# A minibinder on the loops of a cupredoxin-like protein

The starting design is a helical minibinder of 67 residues, set against the surface loops of a bacterial EfeO-type cupredoxin-like domain-containing protein. Every structure and binding outcome here is a computed prediction, not a measurement.

Target sequence: MKSDDLDTQGAQRRALLGRVAVAAAGMIVFGAPWRAGAAQTNAVHIDNFTFSPATLTVKAGETVTWTNRDDEPHTVTSAATPRVFASGALDTDGTYAFTFDKPGTYPYFCAIHPHMTGVIVVK

Starting design: DYLKSKVEMFAKLPKLFKSYDEFADFIVKSPRQLKDFILAYDYTKKNGMKEYPEFKEIYDIIMKKLQ

This is the structural model for those sequences.
Amino acid sequence: MKSDDLDTQGAQRRALLGRVAVAAAGMIVFGAPWRAGAAQTNAVHIDNFTFSPATLTVKAGETVTWTNRDDEPHTVTSAATPRVFASGALDTDGTYAFTFDKPGTYPYFCAIHPHMTGVIVVK
Amino acid sequence: DYLKSKVEMFAKLPKLFKSYDEFADFIVKSPRQLKDFILAYDYTKKNGMKEYPEFKEIYDIIMKKLQ
Repeated sequence: MKSDDLDTQGAQRRALLGRVAVAAAGMIVFGAPWRAGAAQTNAVHIDNFTFSPATLTVKAGETVTWTNRDDEPHTVTSAATPRVFASGALDTDGTYAFTFDKPGTYPYFCAIHPHMTGVIVVK
Repeated sequence: DYLKSKVEMFAKLPKLFKSYDEFADFIVKSPRQLKDFILAYDYTKKNGMKEYPEFKEIYDIIMKKLQ
């Protein structure tokens, strides 16, 4: 009974390396003239074979975090040559973060599912 | 068909790794992917799909890592 050996409980002890993205921690700001560089949540979710949002605009120096919510593995792979970023395979709840230092338009896709595409616009 | 789609995915996914050993490391750390790979490999055998010879090699590496 080969399939019985594969319904193991050993995997239930696996540490999930889900990382919380650098969240835009909402600063409770009561004074209008200072707004210390409040972190902006720049999150892309991968769900139902789709990057959401498909286009995300950030400022130079900001970090974008992808989280895979599908039970299928996906990648975040720069469409540029040479590639600017590449996550490798992200399993369910896997995360990848990249900091965009230079203004520009950064198309990317899933290398497993090439019709899955997205764009980061850095201003 | 769920299992046929998994066969197609597992034909592509290992190419994203530097070696089958690294792919197998990814698989053994993921209960879902481990289960689905084994079912996909079994599906190829039951249906006489001979275009995926790498599945046996990968399976053998996975089983060795699970010892």

From the binder's first helix, Lys6 forms a salt bridge with target Glu72, Met9 rests against Glu72 and Pro73, and Leu13 and Leu16 meet Ile112. Binder Phe17 touches target Ala89, while binder Phe26 spans Pro73, Ala89 and Asp91.

Further along the binder, Ser30 and Gln33 hydrogen-bond to target Asp91, and Arg32 pairs with target Asp71. Gln33 also touches the target's Pro73 and hydrogen-bonds to its Asp71 backbone.

Each mutant is built from and compared with the baseline, the best design so far.

## Around target Ala89

Q: Would Leu13Ile/Ser30Glu/Pro31Ser be predicted to bind less well than the baseline?

A: Yes, far less well. The binder no longer has a reliable modelled position. Ile13 reshapes a side chain that met target Ile112, Glu30 puts an acid where serine bonded to target Asp91, and Ser31 replaces a third-helix proline with no lasting contact. Poor fit or charge repulsion could contribute, but no change is isolated.

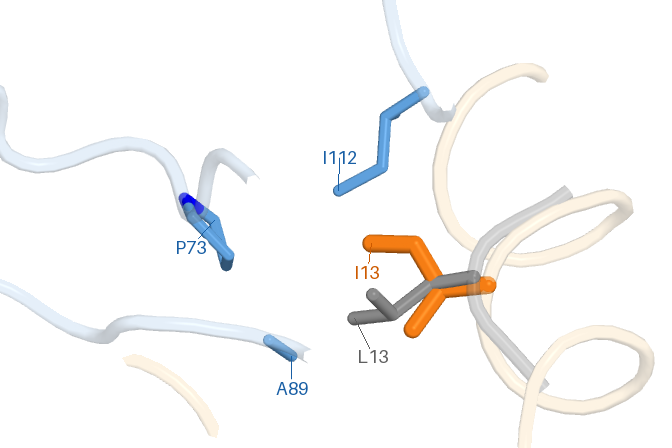
Leu13Ile near target Pro73, Ala89 and Ile112, with the old side chain gray, the new one orange and target residues blue. Only one of the repeated predictions is pictured each time, with dashes for its possible hydrogen bonds; the discussion ignores those that don't recur across predictions.

Q: How would you characterise the outcome of Phe17Leu?

A: Greatly impaired predicted binding. This loop phenylalanine lies against target Ala89, and with leucine no convincing complex emerges. Both are hydrophobic, so the ring's reach or flat shape probably matters.

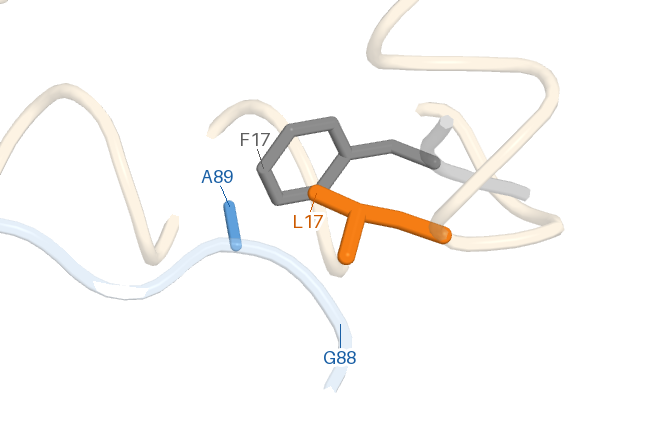
Phe17Leu beside target Gly88 and Ala89.

Q: Does Phe26Leu leave predicted binding better or worse?

A: Far worse. The second-helix ring covers target Pro73, Ala89 and Asp91, and without it the binder's placement becomes uncertain. Leucine may be the wrong shape to span that surface.

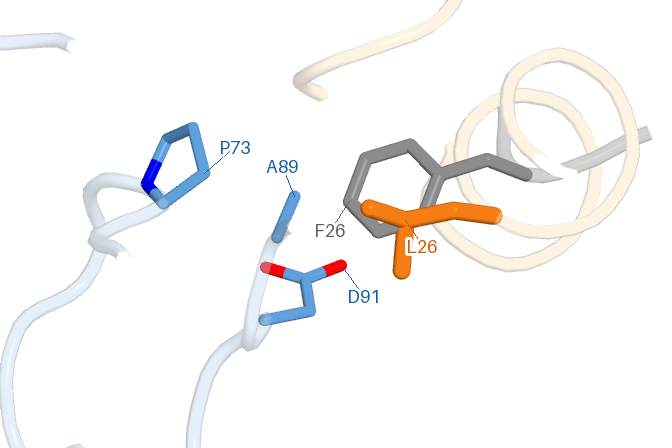
Phe26Leu with target Pro73, Ala89 and Asp91.

## The third helix and outlying positions

Q: Would Asp36Arg be expected to bind less well than the baseline?

A: No, it is predicted to bind better. Aspartate on the third helix has no steady partner, whereas arginine lies against target Asp71, hydrogen-bonds to its backbone and forms a salt bridge with Glu72. A long, positive side chain seems to suit this acidic loop. Arg36 joins the baseline.

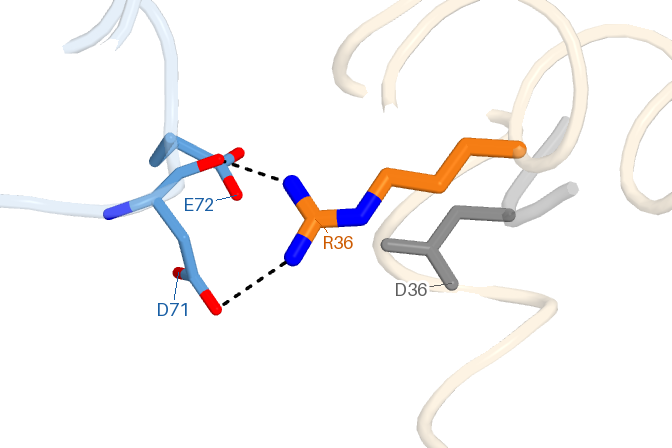
Asp36Arg beside target Asp71 and Glu72.

Q: What is the binding outcome of Lys18Asp?

A: Impaired predicted binding. This binder loop position goes from positive to negative, but neither side chain engages the target consistently, so contacts do not explain the loss.

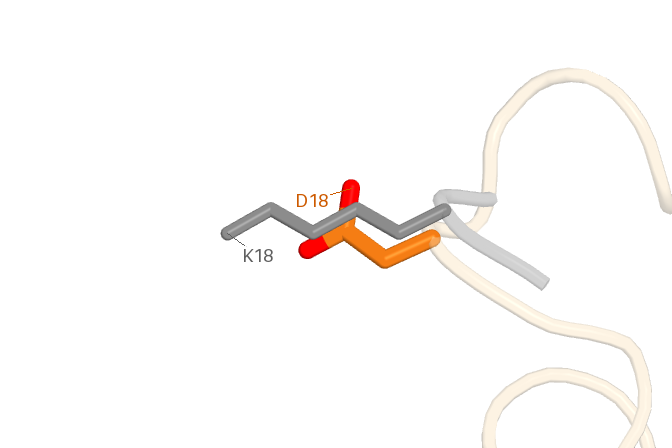
Lys18Asp, with no target residue close enough to draw.

Q: Is modelled binding better or worse with Pro53Asp?

A: Worse. A rigid proline in the fourth helix gives way to an acid. Neither has a regular target contact, leaving the cause unclear.

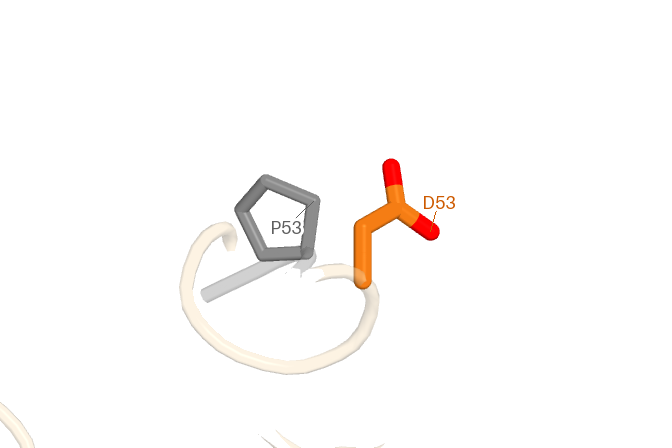
A close-up of Pro53Asp on the binder.

## Facing target Ile112 and Pro73

Q: Would Leu16Arg be predicted to bind less well than the baseline?

A: Yes, by a wide margin. The first-helix leucine nestles against target Ile112, while the mutant finds no dependable docking position. A bulky, charged group is probably a poor partner for that nonpolar side chain.

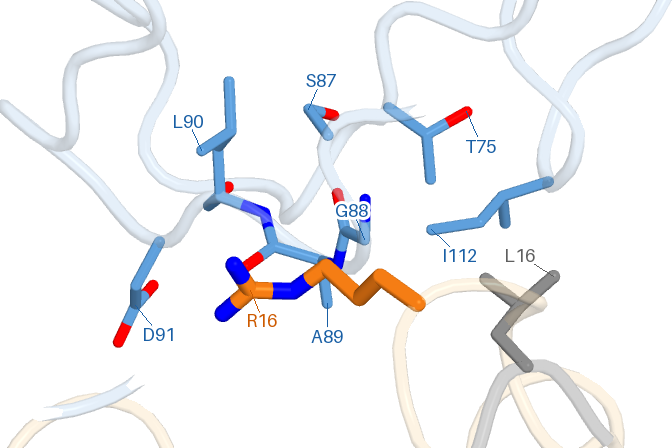
Leu16Arg with target residues including Thr75, Ala89, Asp91 and Ile112.

Q: How would you characterise the outcome of Leu13Glu?

A: Severely impaired predicted binding. In the baseline, Leu13 touches both Pro73 and Ile112 of the target; with glutamate, the binder cannot be placed confidently. Burying a carboxylate there would likely cost it water without supplying a polar partner.

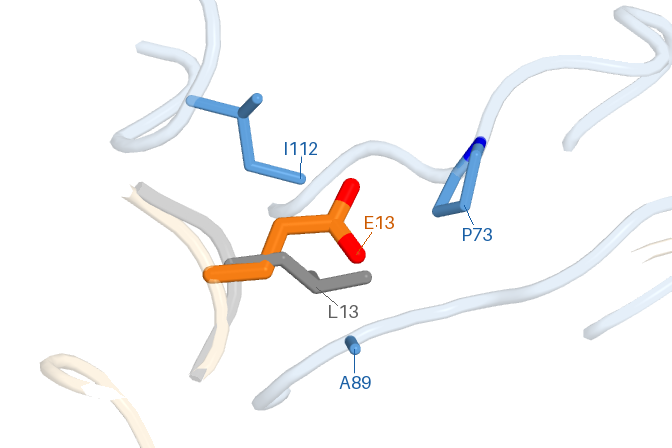
Leu13Glu near target Pro73, Ala89 and Ile112.

Q: Does Phe26Tyr leave predicted binding better or worse?

A: Far worse. Tyrosine adds only a hydroxyl to the ring facing target Pro73, Ala89 and Asp91, yet no reliable arrangement results. Since leucine also fares badly, the site appears to need phenylalanine's particular shape and nonpolar tip.

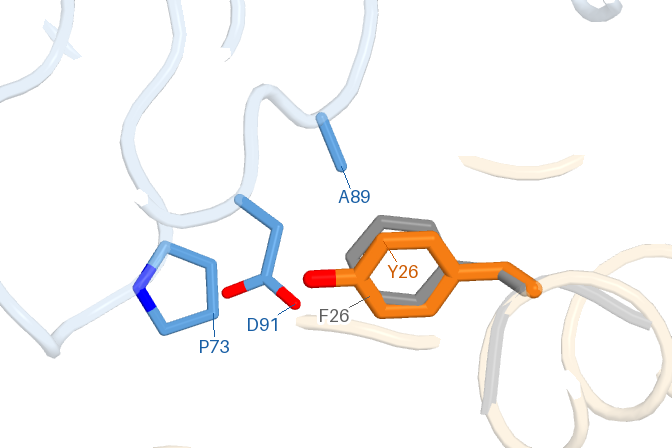
Phe26Tyr with target Pro73, Ala89 and Asp91.

## The first helix and its loop

Q: Would Pro14Val be expected to bind less well than the baseline?

A: No, predicted binding improves. Neither residue holds a target contact, so the benefit may be indirect. Valine restores the backbone hydrogen-bond donor that proline lacks, which could steady the helix carrying Leu13 and Leu16. Val14 is carried forward.

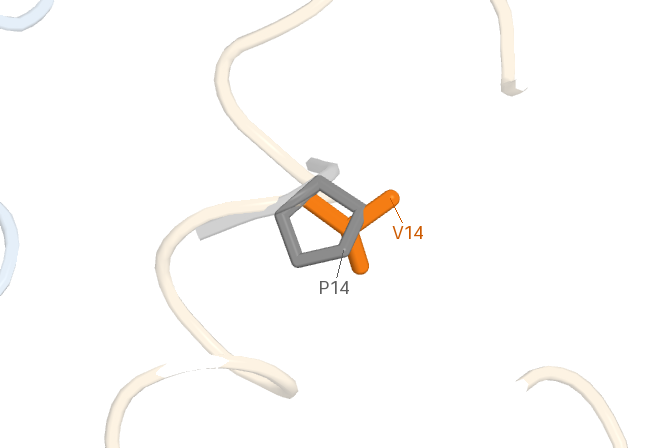
A close-up of Pro14Val on the binder.

Q: What is the binding outcome of Met9Lys/Leu13Asn/Phe17Met?

A: Greatly impaired predicted binding. The original side chains together cover target Glu72, Pro73, Ile112 and Ala89, and the mutant has no trustworthy bound position. Adding charge and polarity while removing a ring plausibly disrupts this hydrophobic face, though the effects cannot be separated.

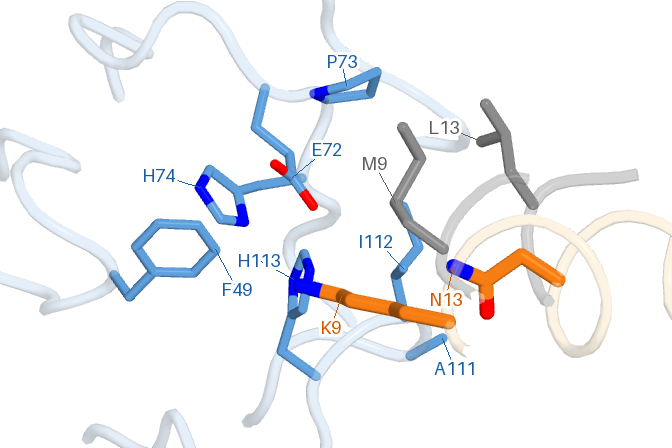
Met9Lys and Leu13Asn with target residues including Glu72, Pro73 and Ile112.

Q: On the present baseline, does Lys18Asp leave binding better or worse?

A: Neither; predicted binding looks about equal. Position 18 still has no steady partner, although binder Met9 gains a contact with target Ile112. The change is not kept, and its earlier cost seems to depend on the surrounding sequence.

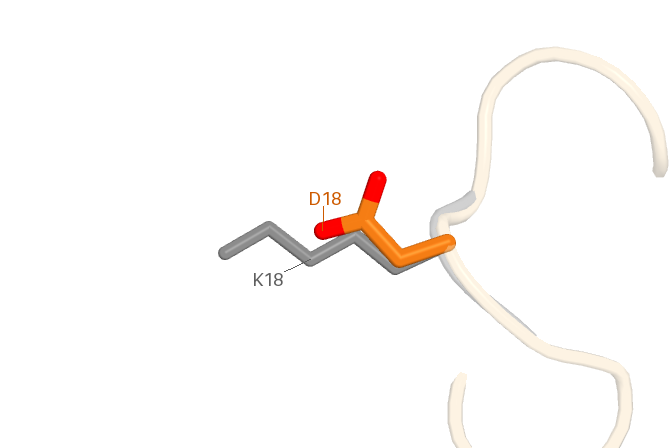
Lys18Asp, with no target residue within drawing range.

Q: Would Lys15Leu/Lys18Asp/Asp42Glu be predicted to bind less well than the baseline?

A: No, better. These positions lie in the first helix, the following loop and the third helix, and none keeps a target contact before or after. Leucine and glutamate are good helix formers, but contacts offer no explanation and no single change earns the credit. All three enter the baseline.

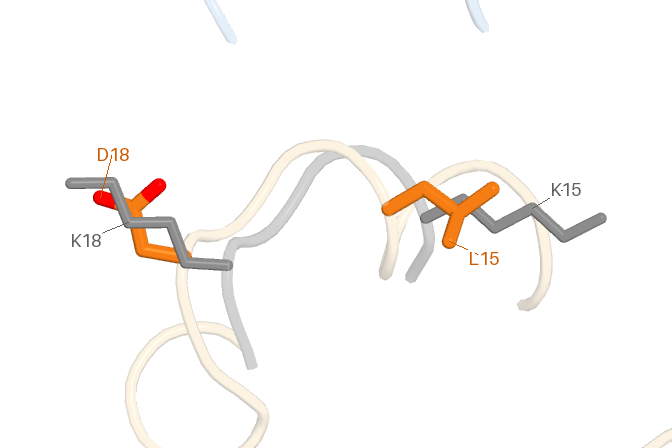
Lys18Asp and Lys15Leu on the binder.

Q: How would you characterise the outcome of Leu13Tyr/Leu16Glu/Phe26Ile?

A: Sharply impaired predicted binding. Leucines that met target Ile112 become a bulky ring and an acid, and the ring over target Pro73, Ala89 and Asp91 disappears. No well-defined complex remains. Any of these changes could spoil the fit.

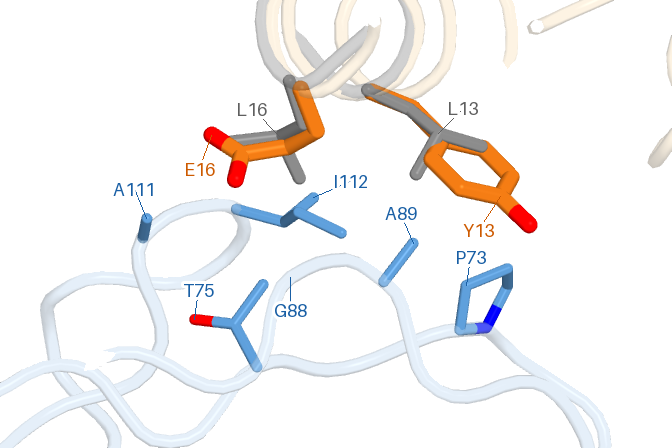
Leu16Glu and Leu13Tyr with target residues including Pro73, Ala89 and Ile112.

## The periphery and the target's Asp71 loop

Q: Is binding better or worse with Ser5Asp?

A: Neither; it is predicted to be about equal. Neither residue at this first-helix position engages the target steadily. Binder Arg36 regains a salt bridge with target Glu72 that the current baseline lacks, without evident benefit. Ser5 stays.

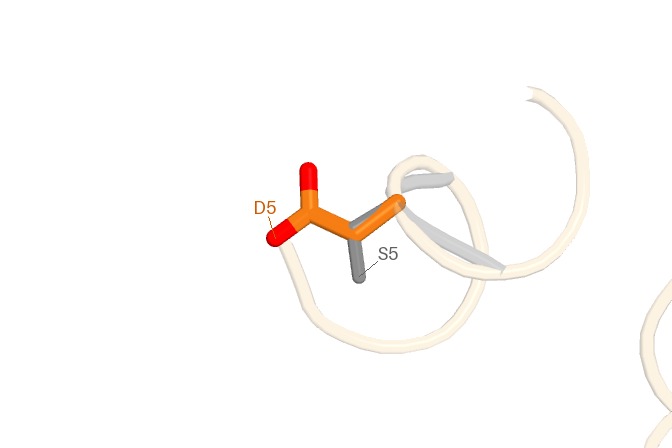
A close-up of Ser5Asp on the binder.

Q: Would Glu54Lys be expected to bind less well than the baseline?

A: No, about as well. This fourth-helix position has no lasting target contact with either charge, suggesting that a positive group needs a partner within reach to help. Glu54 stays.

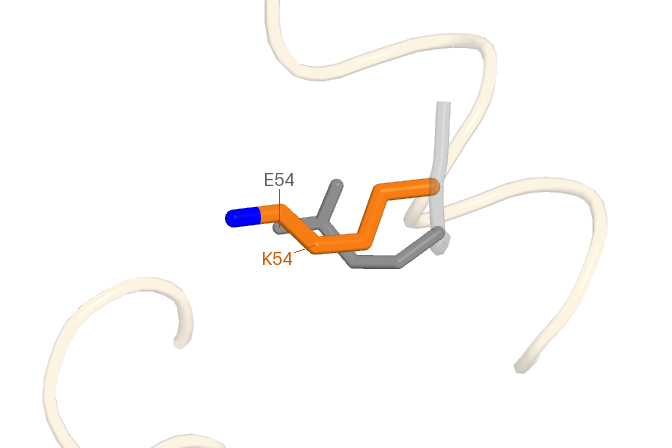
A close-up of Glu54Lys on the binder.

Q: What is the binding outcome of Ser30Ala/Arg32Gly/Arg36Tyr?

A: Greatly impaired predicted binding. Ala30 only grazes target Asp91, where serine made a hydrogen bond. Gly32 and Tyr36 lose the arginines' contacts with target Asp71, including Arg36's backbone hydrogen bond and the salt bridge it now makes there. The binder shifts, and its Phe26 leaves target Pro73. Together, these polar residues probably help align the hydrophobic face.

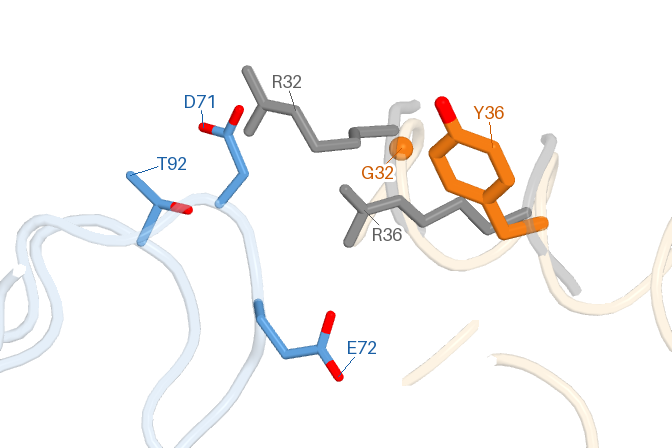
Arg36Tyr and Arg32Gly with target Asp71, Glu72 and Thr92.

Q: Does Met9Gln leave predicted binding better or worse?

A: Far worse. Methionine reaches from the first helix across target Glu72, Pro73 and Ile112. Glutamine keeps only Ile112, and the binder moves. The side chains are similar in length, so methionine's nonpolar character is the likely difference.

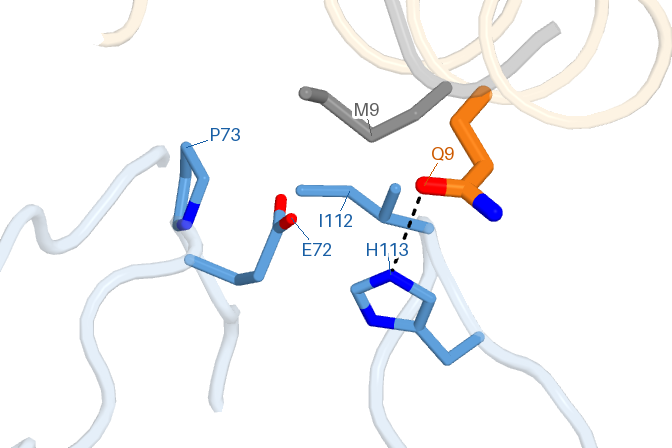
Met9Gln with target Glu72, Pro73, Ile112 and His113.

## The whole interface

The best design overall is Pro14Val/Lys15Leu/Lys18Asp/Asp36Arg/Asp42Glu. Its interface is modelled with confidence, and it is predicted to bind far better than the start.

Final design: DYLKSKVEMFAKLVLLFDSYDEFADFIVKSPRQLKRFILAYEYTKKNGMKEYPEFKEIYDIIMKKLQ

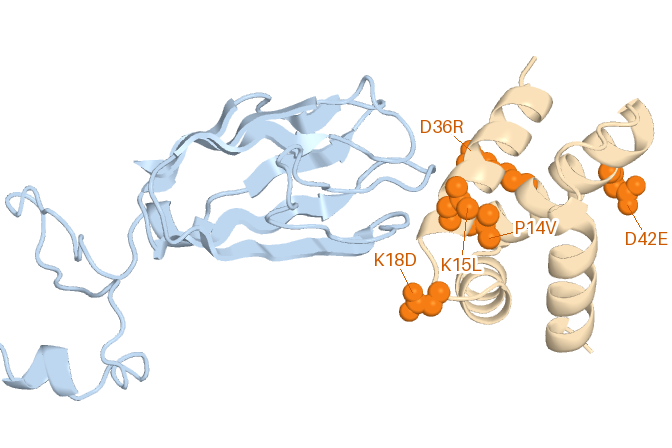
The final complex, with the target pale blue, the binder pale orange and side chains that differ from the start as orange spheres.

The predictions favor a closely fitted hydrophobic face over target Pro73, Ala89 and Ile112: methionine at binder position 9, leucines at 13 and 16, and phenylalanines at 17 and 26. Binder Lys12 also leans on Ile112 in the final model.

Beside that face, they favor positive charges and hydrogen-bond donors for the target's acids. Binder Lys6 meets Glu72, Ser30 and Gln33 meet Asp91, and Arg32, Gln33 and Arg36 meet Asp71. Away from the target, valine is preferred to proline at binder position 14, though replacing Pro53 with aspartate is unfavorable.

The predictions argue against putting charged or polar side chains into the hydrophobic face, or stripping out Ser30 and both arginines together. Even conservative-looking swaps of the two contact phenylalanines are best avoided.